Designing a nanobody against a NifU N-terminal domain protein

The target was an Acidobacteriota NIF system FeS cluster assembly NifU N-terminal domain-containing protein, or possibly one domain of it: MNIDPIYQEVILDHYKNPRNCKDIEGISEKGHNASCGDKVEVIAKIEGDKIEDLSVCTKGCAICTASGSIMSEKVKGMNVKEVEEFIEKVKKYLKGELPEDEFKDIFELQALSGVRKLPVRIKCALLPWITLENTLKQNK

The starting binder was a 115-residue nanobody (VHH): QVQLQESGGGLVQPGGSLRLSCAASGSTSSIRYMGWYRQPPGKQREWVATIISSGTPYYADSVKGRFAISRDNAKNTVYLQMNDLKPEDTAVYYCNAATRSGTSWGQGTQVTVSS

Modelled complex:
Amino acid sequence: MNIDPIYQEVILDHYKNPRNCKDIEGISEKGHNASCGDKVEVIAKIEGDKIEDLSVCTKGCAICTASGSIMSEKVKGMNVKEVEEFIEKVKKYLKGELPEDEFKDIFELQALSGVRKLPVRIKCALLPWITLENTLKQNK
Amino acid sequence: QVQLQESGGGLVQPGGSLRLSCAASGSTSSIRYMGWYRQPPGKQREWVATIISSGTPYYADSVKGRFAISRDNAKNTVYLQMNDLKPEDTAVYYCNAATRSGTSWGQGTQVTVSS
Repeated sequence: MNIDPIYQEVILDHYKNPRNCKDIEGISEKGHNASCGDKVEVIAKIEGDKIEDLSVCTKGCAICTASGSIMSEKVKGMNVKEVEEFIEKVKKYLKGELPEDEFKDIFELQALSGVRKLPVRIKCALLPWITLENTLKQNK
Repeated sequence: QVQLQESGGGLVQPGGSLRLSCAASGSTSSIRYMGWYRQPPGKQREWVATIISSGTPYYADSVKGRFAISRDNAKNTVYLQMNDLKPEDTAVYYCNAATRSGTSWGQGTQVTVSS
């Protein structure tokens, strides 16, 4: 079961080849979706005001894994404050609170657009983003 | 590490065509998919087209039907055929590659569509 048939191959690629699951030092947080059993661990290496390196490791469904993989590639190297703002925007987008074309300029986020129509999958897609948000709150 | 080199940009009249090339070198086995973005004058970088390993292409609505992305796996090169060019296609075009360890970007090639 997939979100958008047009983007199924992109989701499958990120599921089969998850990016940035690796051993690094940094602040970390774990996230868990009790209803489906998805688990995410985020480790962020923060240098000054930027995410210098990031690890996102997932045990769970394809949507959760692909969402975490996509997140890891989009936020690495960004300023922490910009990442926090970006997370809020992505969370609203996945929940259907922003237009479907909000991220027309970012290919991989469009691949997740179909989750907005599948209430069961929204929590799967959100988990990595919520986990990263919680990780960054430790930096305060 | 993956290095990307774009070529094929230039000045063209409206209605004309250009073909951009992006040659990948280095750790090319780490590449999962490649694509093109563009940055119009005074605007943010925007997605144009992506081709994944199976050969399936994806296009932004603004270029669909006019642009075609293709890949030569033997040469580790991705092409963007741009037809029926319009002044709004004027931008610096960047190739990127999604790799296991992150995204690599080229330096960009200028495309100018002007009378």

The site joined two stretches of the target, Ile6 to Asn20 and Lys104 to Gln110, with Glu73, Lys74 and Lys76. Target Phe107 lay against binder Tyr33, Trp47, Thr50 and Tyr58. The binder's CDR2 met the helical target residues Ile6 to Val10, CDR1 reached target His14 and Arg19, and CDR3 made only light contact.

Numbering runs sequentially along each chain and follows no antibody scheme. Every structure and binding outcome here was predicted by computer, and none was measured. Each candidate was made from the working design, the best one so far.

1. The swap I52L changed a CDR2 isoleucine that rested against target Glu9. Following it, the binder was predicted to hold the target about as tightly as before, and the starting sequence remained the working design. Leu52 kept the contact and also reached target Val10 and Phe107, but the extra packing brought no evident benefit.

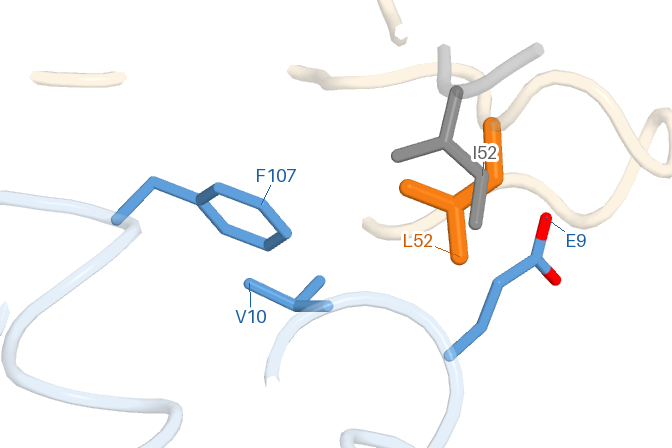
I52L with target Glu9, Val10 and Phe107, showing the old side chain in gray, the new one in orange and the target's residues in blue. Only one of the repeated predictions is pictured each time, with dashes for its possible hydrogen bonds; some don't hold up in repeat predictions, and the text doesn't count them.

2. R32H replaced a CDR1 arginine that lay against target Arg19. In its presence, modelled binding appeared greatly diminished. His32 touched target Asp13 and hydrogen-bonded to Asn17. Despite some new packing elsewhere, binder Tyr33 lost its hydrogen bond to target His14, and binder Tyr37 lost its bond to the backbone of target Phe107. This wider rearrangement may have been the real cost.

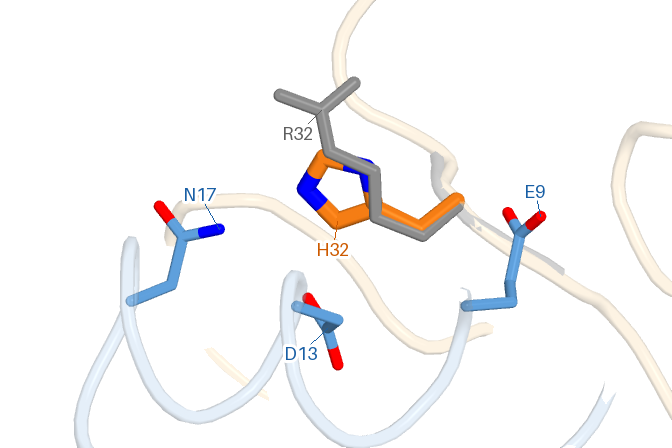
R32H with target Glu9, Asp13 and Asn17, the old binder overlaid on the new pose.

3. I52N put a polar amide in place of the isoleucine beside target Glu9. It left the nanobody a far weaker predicted binder. No reliable bound arrangement emerged, so there were no new contacts to interpret. Since leucine had been tolerated, the position probably needed a nonpolar side chain against the target helix.

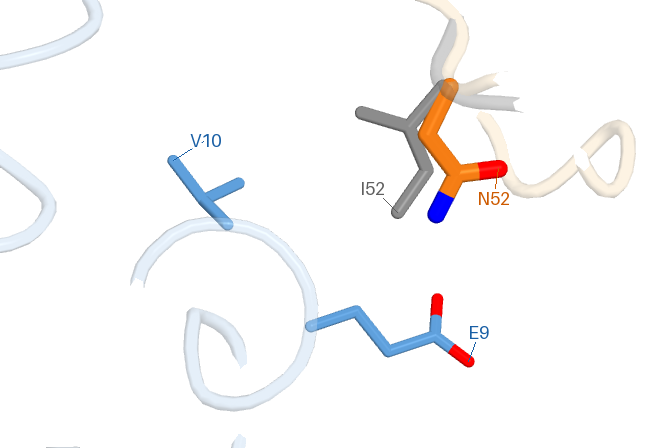
I52N overlaid on the earlier pose, with target Glu9 and Val10.

4. Y33R/A98G/R100Y altered CDR1 and CDR3. Binder Tyr33 had hydrogen-bonded to target His14 and Glu108 and leaned on Phe107. Binder Ala98 had grazed target Arg19 and Glu73, and binder Arg100 target Arg19 and Asn20. The swaps were expected to leave the nanobody binding far less tightly. Its placement became uncertain. Losing the well-connected tyrosine was a plausible cause, though that swap was not tested alone.

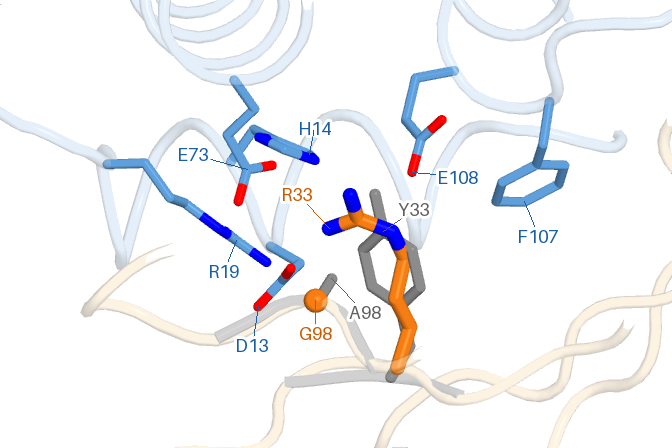
Y33R/A98G overlaid on the earlier pose, with target His14, Arg19, Glu73, Phe107 and Glu108.

5. Y33K/Y58L/R100K changed the same binder Tyr33 and Arg100, along with Tyr58, which covered target Ile6, Tyr7, Val10 and Phe107 and hydrogen-bonded to the Ile6 backbone. Following these swaps, predicted binding was much looser, with no dependable complex. Neither lysine nor leucine offers tyrosine's flat ring and hydroxyl, so either replacement could have mattered.

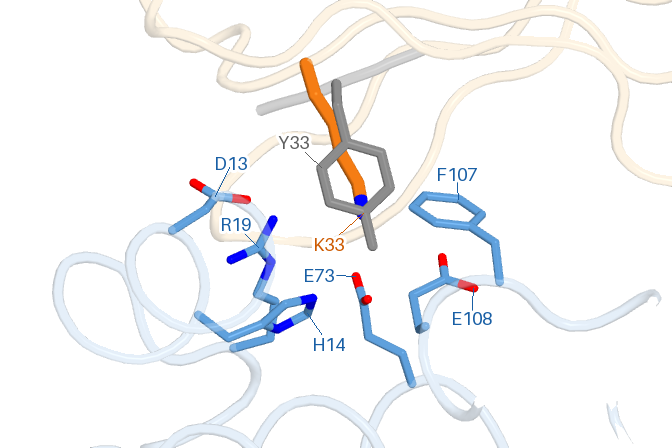
Y33K among target His14, Phe107 and Glu108.

6. R32E/I52T/T56E replaced the arginine against target Arg19, the isoleucine against target Glu9, and a threonine hydrogen-bonded to that same glutamate. With these swaps present, computed binding appeared sharply reduced, and the candidate could not be placed with confidence. The added carboxylates may have been repelled by target Glu9 and Asp13, while binder position 52 also lost nonpolar bulk.

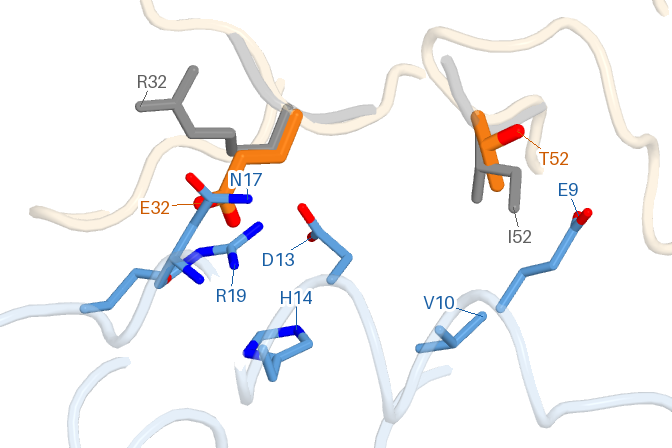
R32E/I52T overlaid on the earlier pose, with target Glu9, Val10, Asp13 and Arg19.

7. R32G/T50L/T99N changed the arginine beside target Arg19, a threonine against target Phe107, and another that brushed target Arg19 and Glu73. The swaps made a much weaker predicted binder, with no settled position on the target. Leucine may have crowded target Phe107, or glycine may have loosened CDR1, but the effects could not be separated.

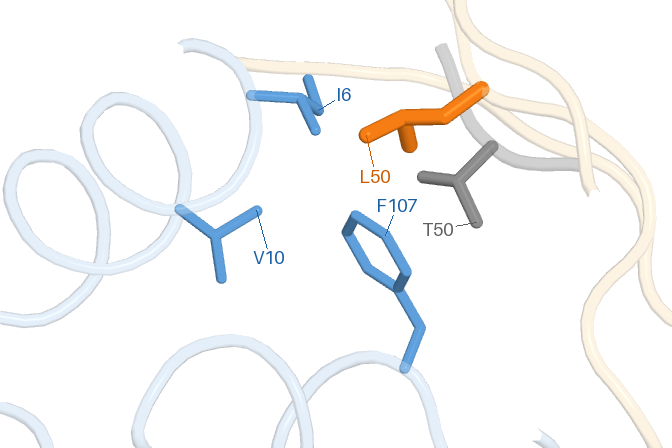
T50L beside target Ile6, Val10 and Phe107.

8. R32H/I52L/S101D combined the earlier swaps facing target Arg19 and Glu9 with one at a CDR3 serine that skimmed target Asn20 and Lys76. By the prediction, this left the nanobody binding more tightly, and it became the working design. His32 now lay against target Asn17 and Arg19, and Leu52 against target Glu9 and Val10. Binder Asp101 still only skimmed its neighbors, though it might have attracted target Lys76. The contacts did not establish why a histidine that was harmful alone was acceptable here.

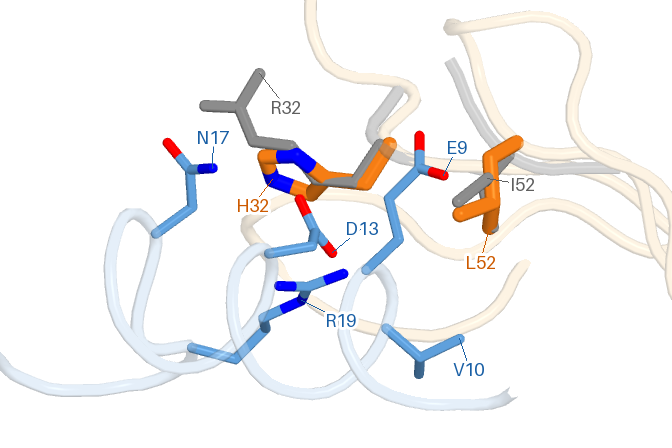
R32H/I52L with target Glu9, Val10, Asn17 and Arg19.

9. A98S added a hydroxyl to the CDR3 alanine that grazed target Arg19 and Glu73. Following the swap, the binder was predicted to hold the target more tightly, and Ser98 joined the working design. It hydrogen-bonded to both target residues. A hydroxyl can accept a bond from arginine and donate one to glutamate with little added bulk, which probably explained the gain.

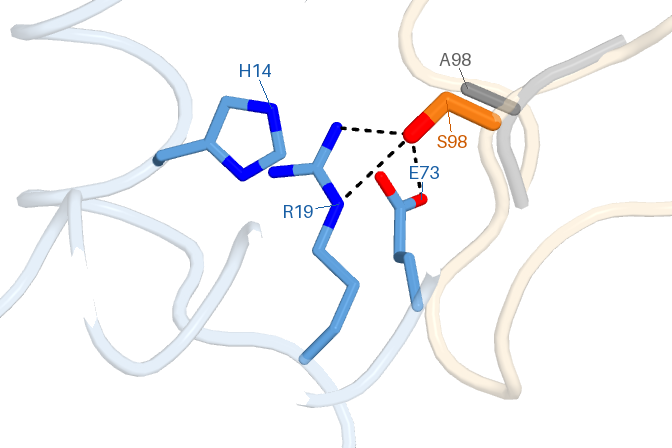
A98S with target His14, Arg19 and Glu73.

10. L52D/Y58T/T103R replaced the leucine on target Glu9 and Val10, the tyrosine spanning target Ile6, Tyr7, Val10 and Phe107, and a threonine in faint contact with target Glu73 and Lys74. In their presence, modelled binding appeared severely diminished, and no trustworthy complex formed. An acid beside target Glu9 and the loss of a broad aromatic surface were both likely liabilities.

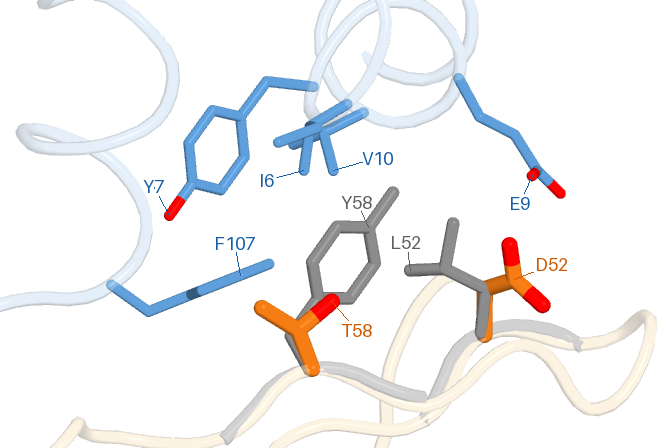
L52D/Y58T overlaid on the earlier pose, with target Ile6, Tyr7, Glu9, Val10 and Phe107.

11. S98Y exchanged the serine linking target Arg19 and Glu73 for an aromatic residue that also carries a hydroxyl. It left a far weaker predicted binder. Tyr98 instead touched and hydrogen-bonded to target Glu108, and binder His32 left target Arg19. New hydrogen bonds elsewhere did not compensate. The ring probably held the hydroxyl too far out to do the serine's job.

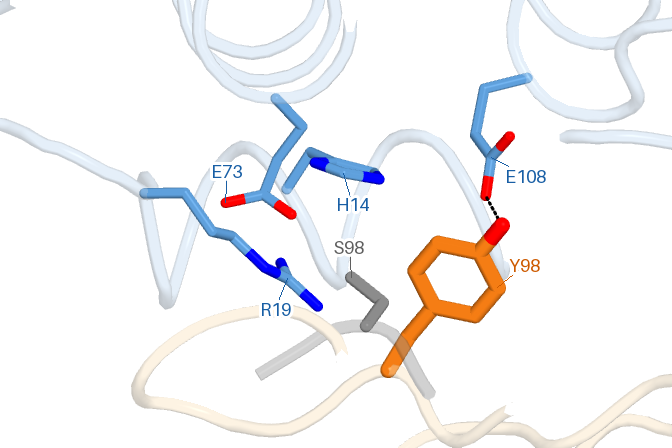
S98Y with target His14, Arg19, Glu73 and Glu108.

12. S98G removed the side chain bonded to target Arg19 and Glu73. This was expected to leave the nanobody binding far less tightly, and its bound position was unresolved. The hydroxyl was gone, but alanine had supported a defined complex without one, so added CDR3 flexibility may also have contributed.

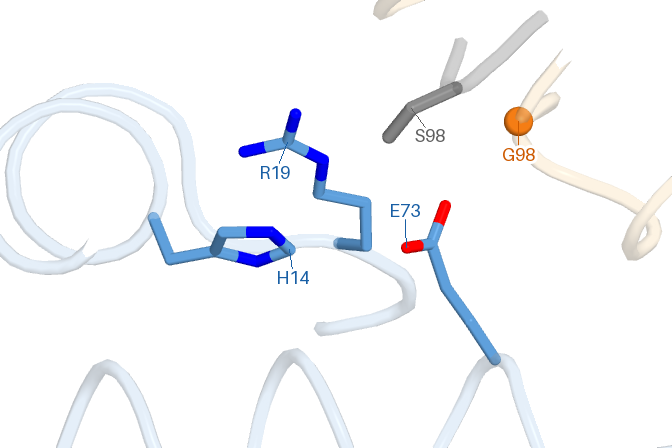
S98G near target His14, Arg19 and Glu73.

13. S98L offered a nonpolar side chain to the serine's partners, target Arg19 and Glu73. Following the swap, computed binding was much weaker. Leu98 rested on target Arg19 but made neither hydrogen bond, and binder Thr56 lost its bond to target Glu9. Hydrophobic bulk seemed a poor substitute for a small polar group between two charges.

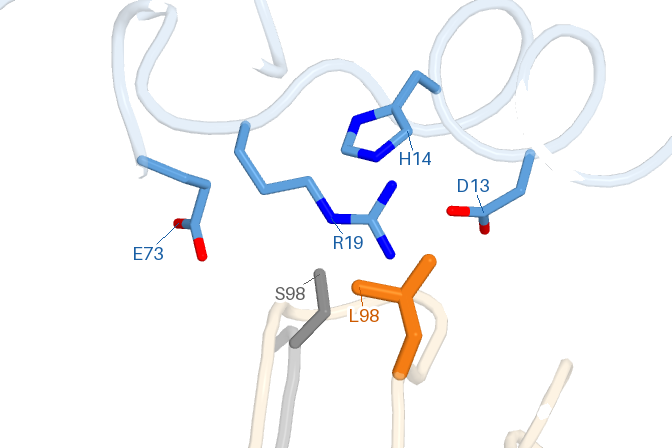
S98L with target Asp13, His14, Arg19 and Glu73.

14. T50L/S54Y/T99N changed the threonine against target Phe107, a serine hydrogen-bonded to target Glu9, and the threonine brushing target Arg19 and Glu73. With these swaps, predicted binding appeared greatly diminished, and no convincing placement was found. Candidate 7 had shared T50L/T99N and fared similarly, which cast suspicion on that pair without singling out either swap.

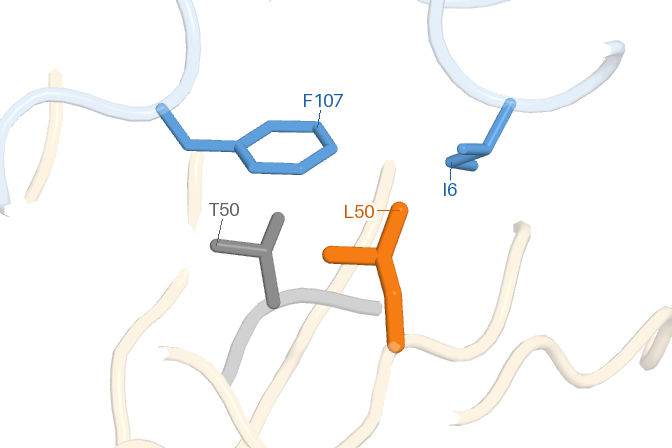
T50L beside target Ile6 and Phe107.

15. L52M/S98R/D101L replaced the leucine on target Glu9 and Val10, the serine bonded to target Arg19 and Glu73, and the aspartate skimming target Asn20 and Lys76. It left a much weaker binder in the prediction. Arg98 formed salt bridges with target Glu73 and Glu108 but pressed its positive charge against target Arg19, while binder Leu101 found no lasting contact. Repulsion and crowding may have outweighed the salt bridges, although the other swaps could have contributed.

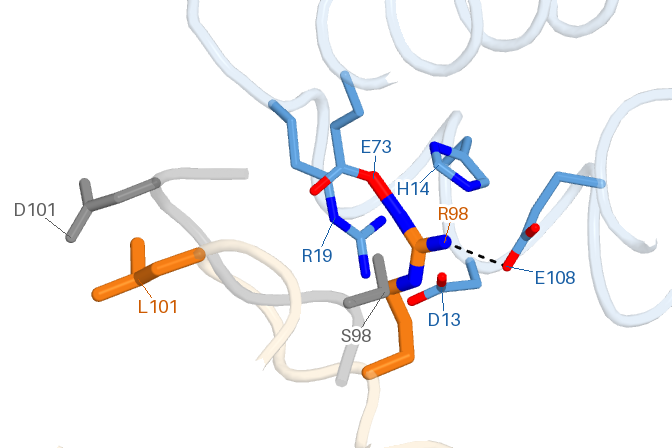
S98R/D101L with target Arg19, Glu73 and Glu108.

16. S54K/Y58L/R100P changed the serine bonded to target Glu9, the tyrosine spanning the target helix and Phe107, and the arginine grazing target Arg19 and Asn20. The swaps were predicted to leave the nanobody binding less tightly. Lys54 scarcely reached target Glu9 despite its opposite charge, and Pro100 met target Asn17. Leu58 still touched target Ile6 and Phe107 but lost Tyr7, Val10 and the backbone hydrogen bond. Thinner CDR2 contact was a likely cause.

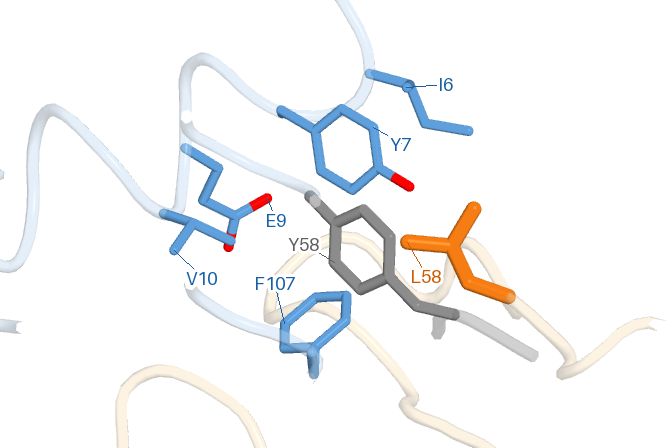
Y58L with target Ile6, Tyr7, Val10 and Phe107.

17. L52I restored the original isoleucine where leucine lay against target Glu9 and Val10. Following the swap, predicted binding was about as tight as before, so the working design kept leucine. Ile52 touched only target Glu9, and binder Tyr33 gained contact with target Asp13. As in candidate 1, the two isomers seemed interchangeable.

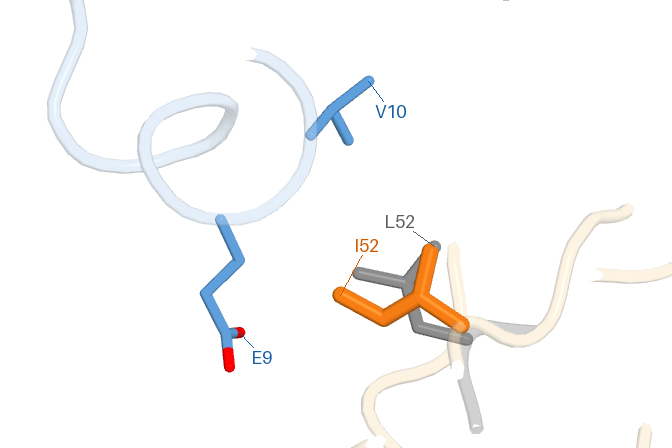
L52I beside target Glu9 and Val10.

The best design overall was candidate 9, carrying R32H/I52L/A98S/S101D. Its interface was modelled with confidence, and its predicted binding was far better than that of the starting nanobody.

Its sequence was: QVQLQESGGGLVQPGGSLRLSCAASGSTSSIHYMGWYRQPPGKQREWVATILSSGTPYYADSVKGRFAISRDNAKNTVYLQMNDLKPEDTAVYYCNASTRDGTSWGQGTQVTVSS

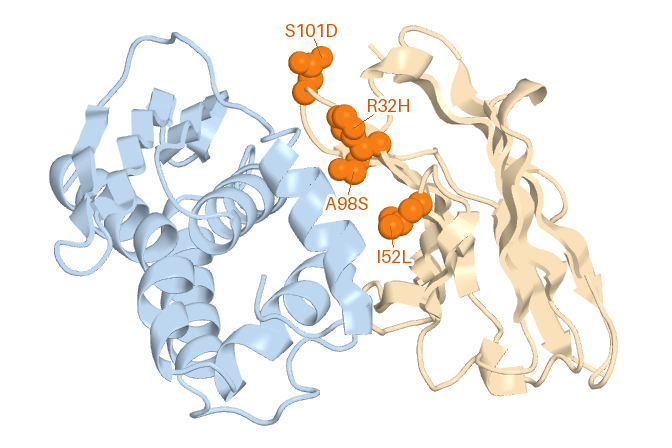
The whole final complex, with the target in pale blue, the binder in pale orange and the side chains changed by R32H/I52L/A98S/S101D as orange spheres.

The predictions favored a binder that surrounded target Phe107 with aromatic Tyr33, Trp47 and Tyr58 and a compact Thr50, while framework Tyr37 and Trp47 hydrogen-bonded to the target backbone. None of these was swapped alone, so their individual importance remained an inference. Against target Glu9, the favored arrangement was leucine or isoleucine at binder position 52, with Ser54 and Thr56 supplying hydrogen bonds. The clearest preference was for serine at binder position 98, linking target Arg19 and Glu73. Binder His32 and Asp101 were supported only in combination.

The predictions argued against glycine or bulky side chains at binder position 98, asparagine at 52, and R32H on its own. Less directly, they also argued against replacing the binder's Tyr33 or Tyr58, enlarging its Thr50, or placing acids beside target Glu9.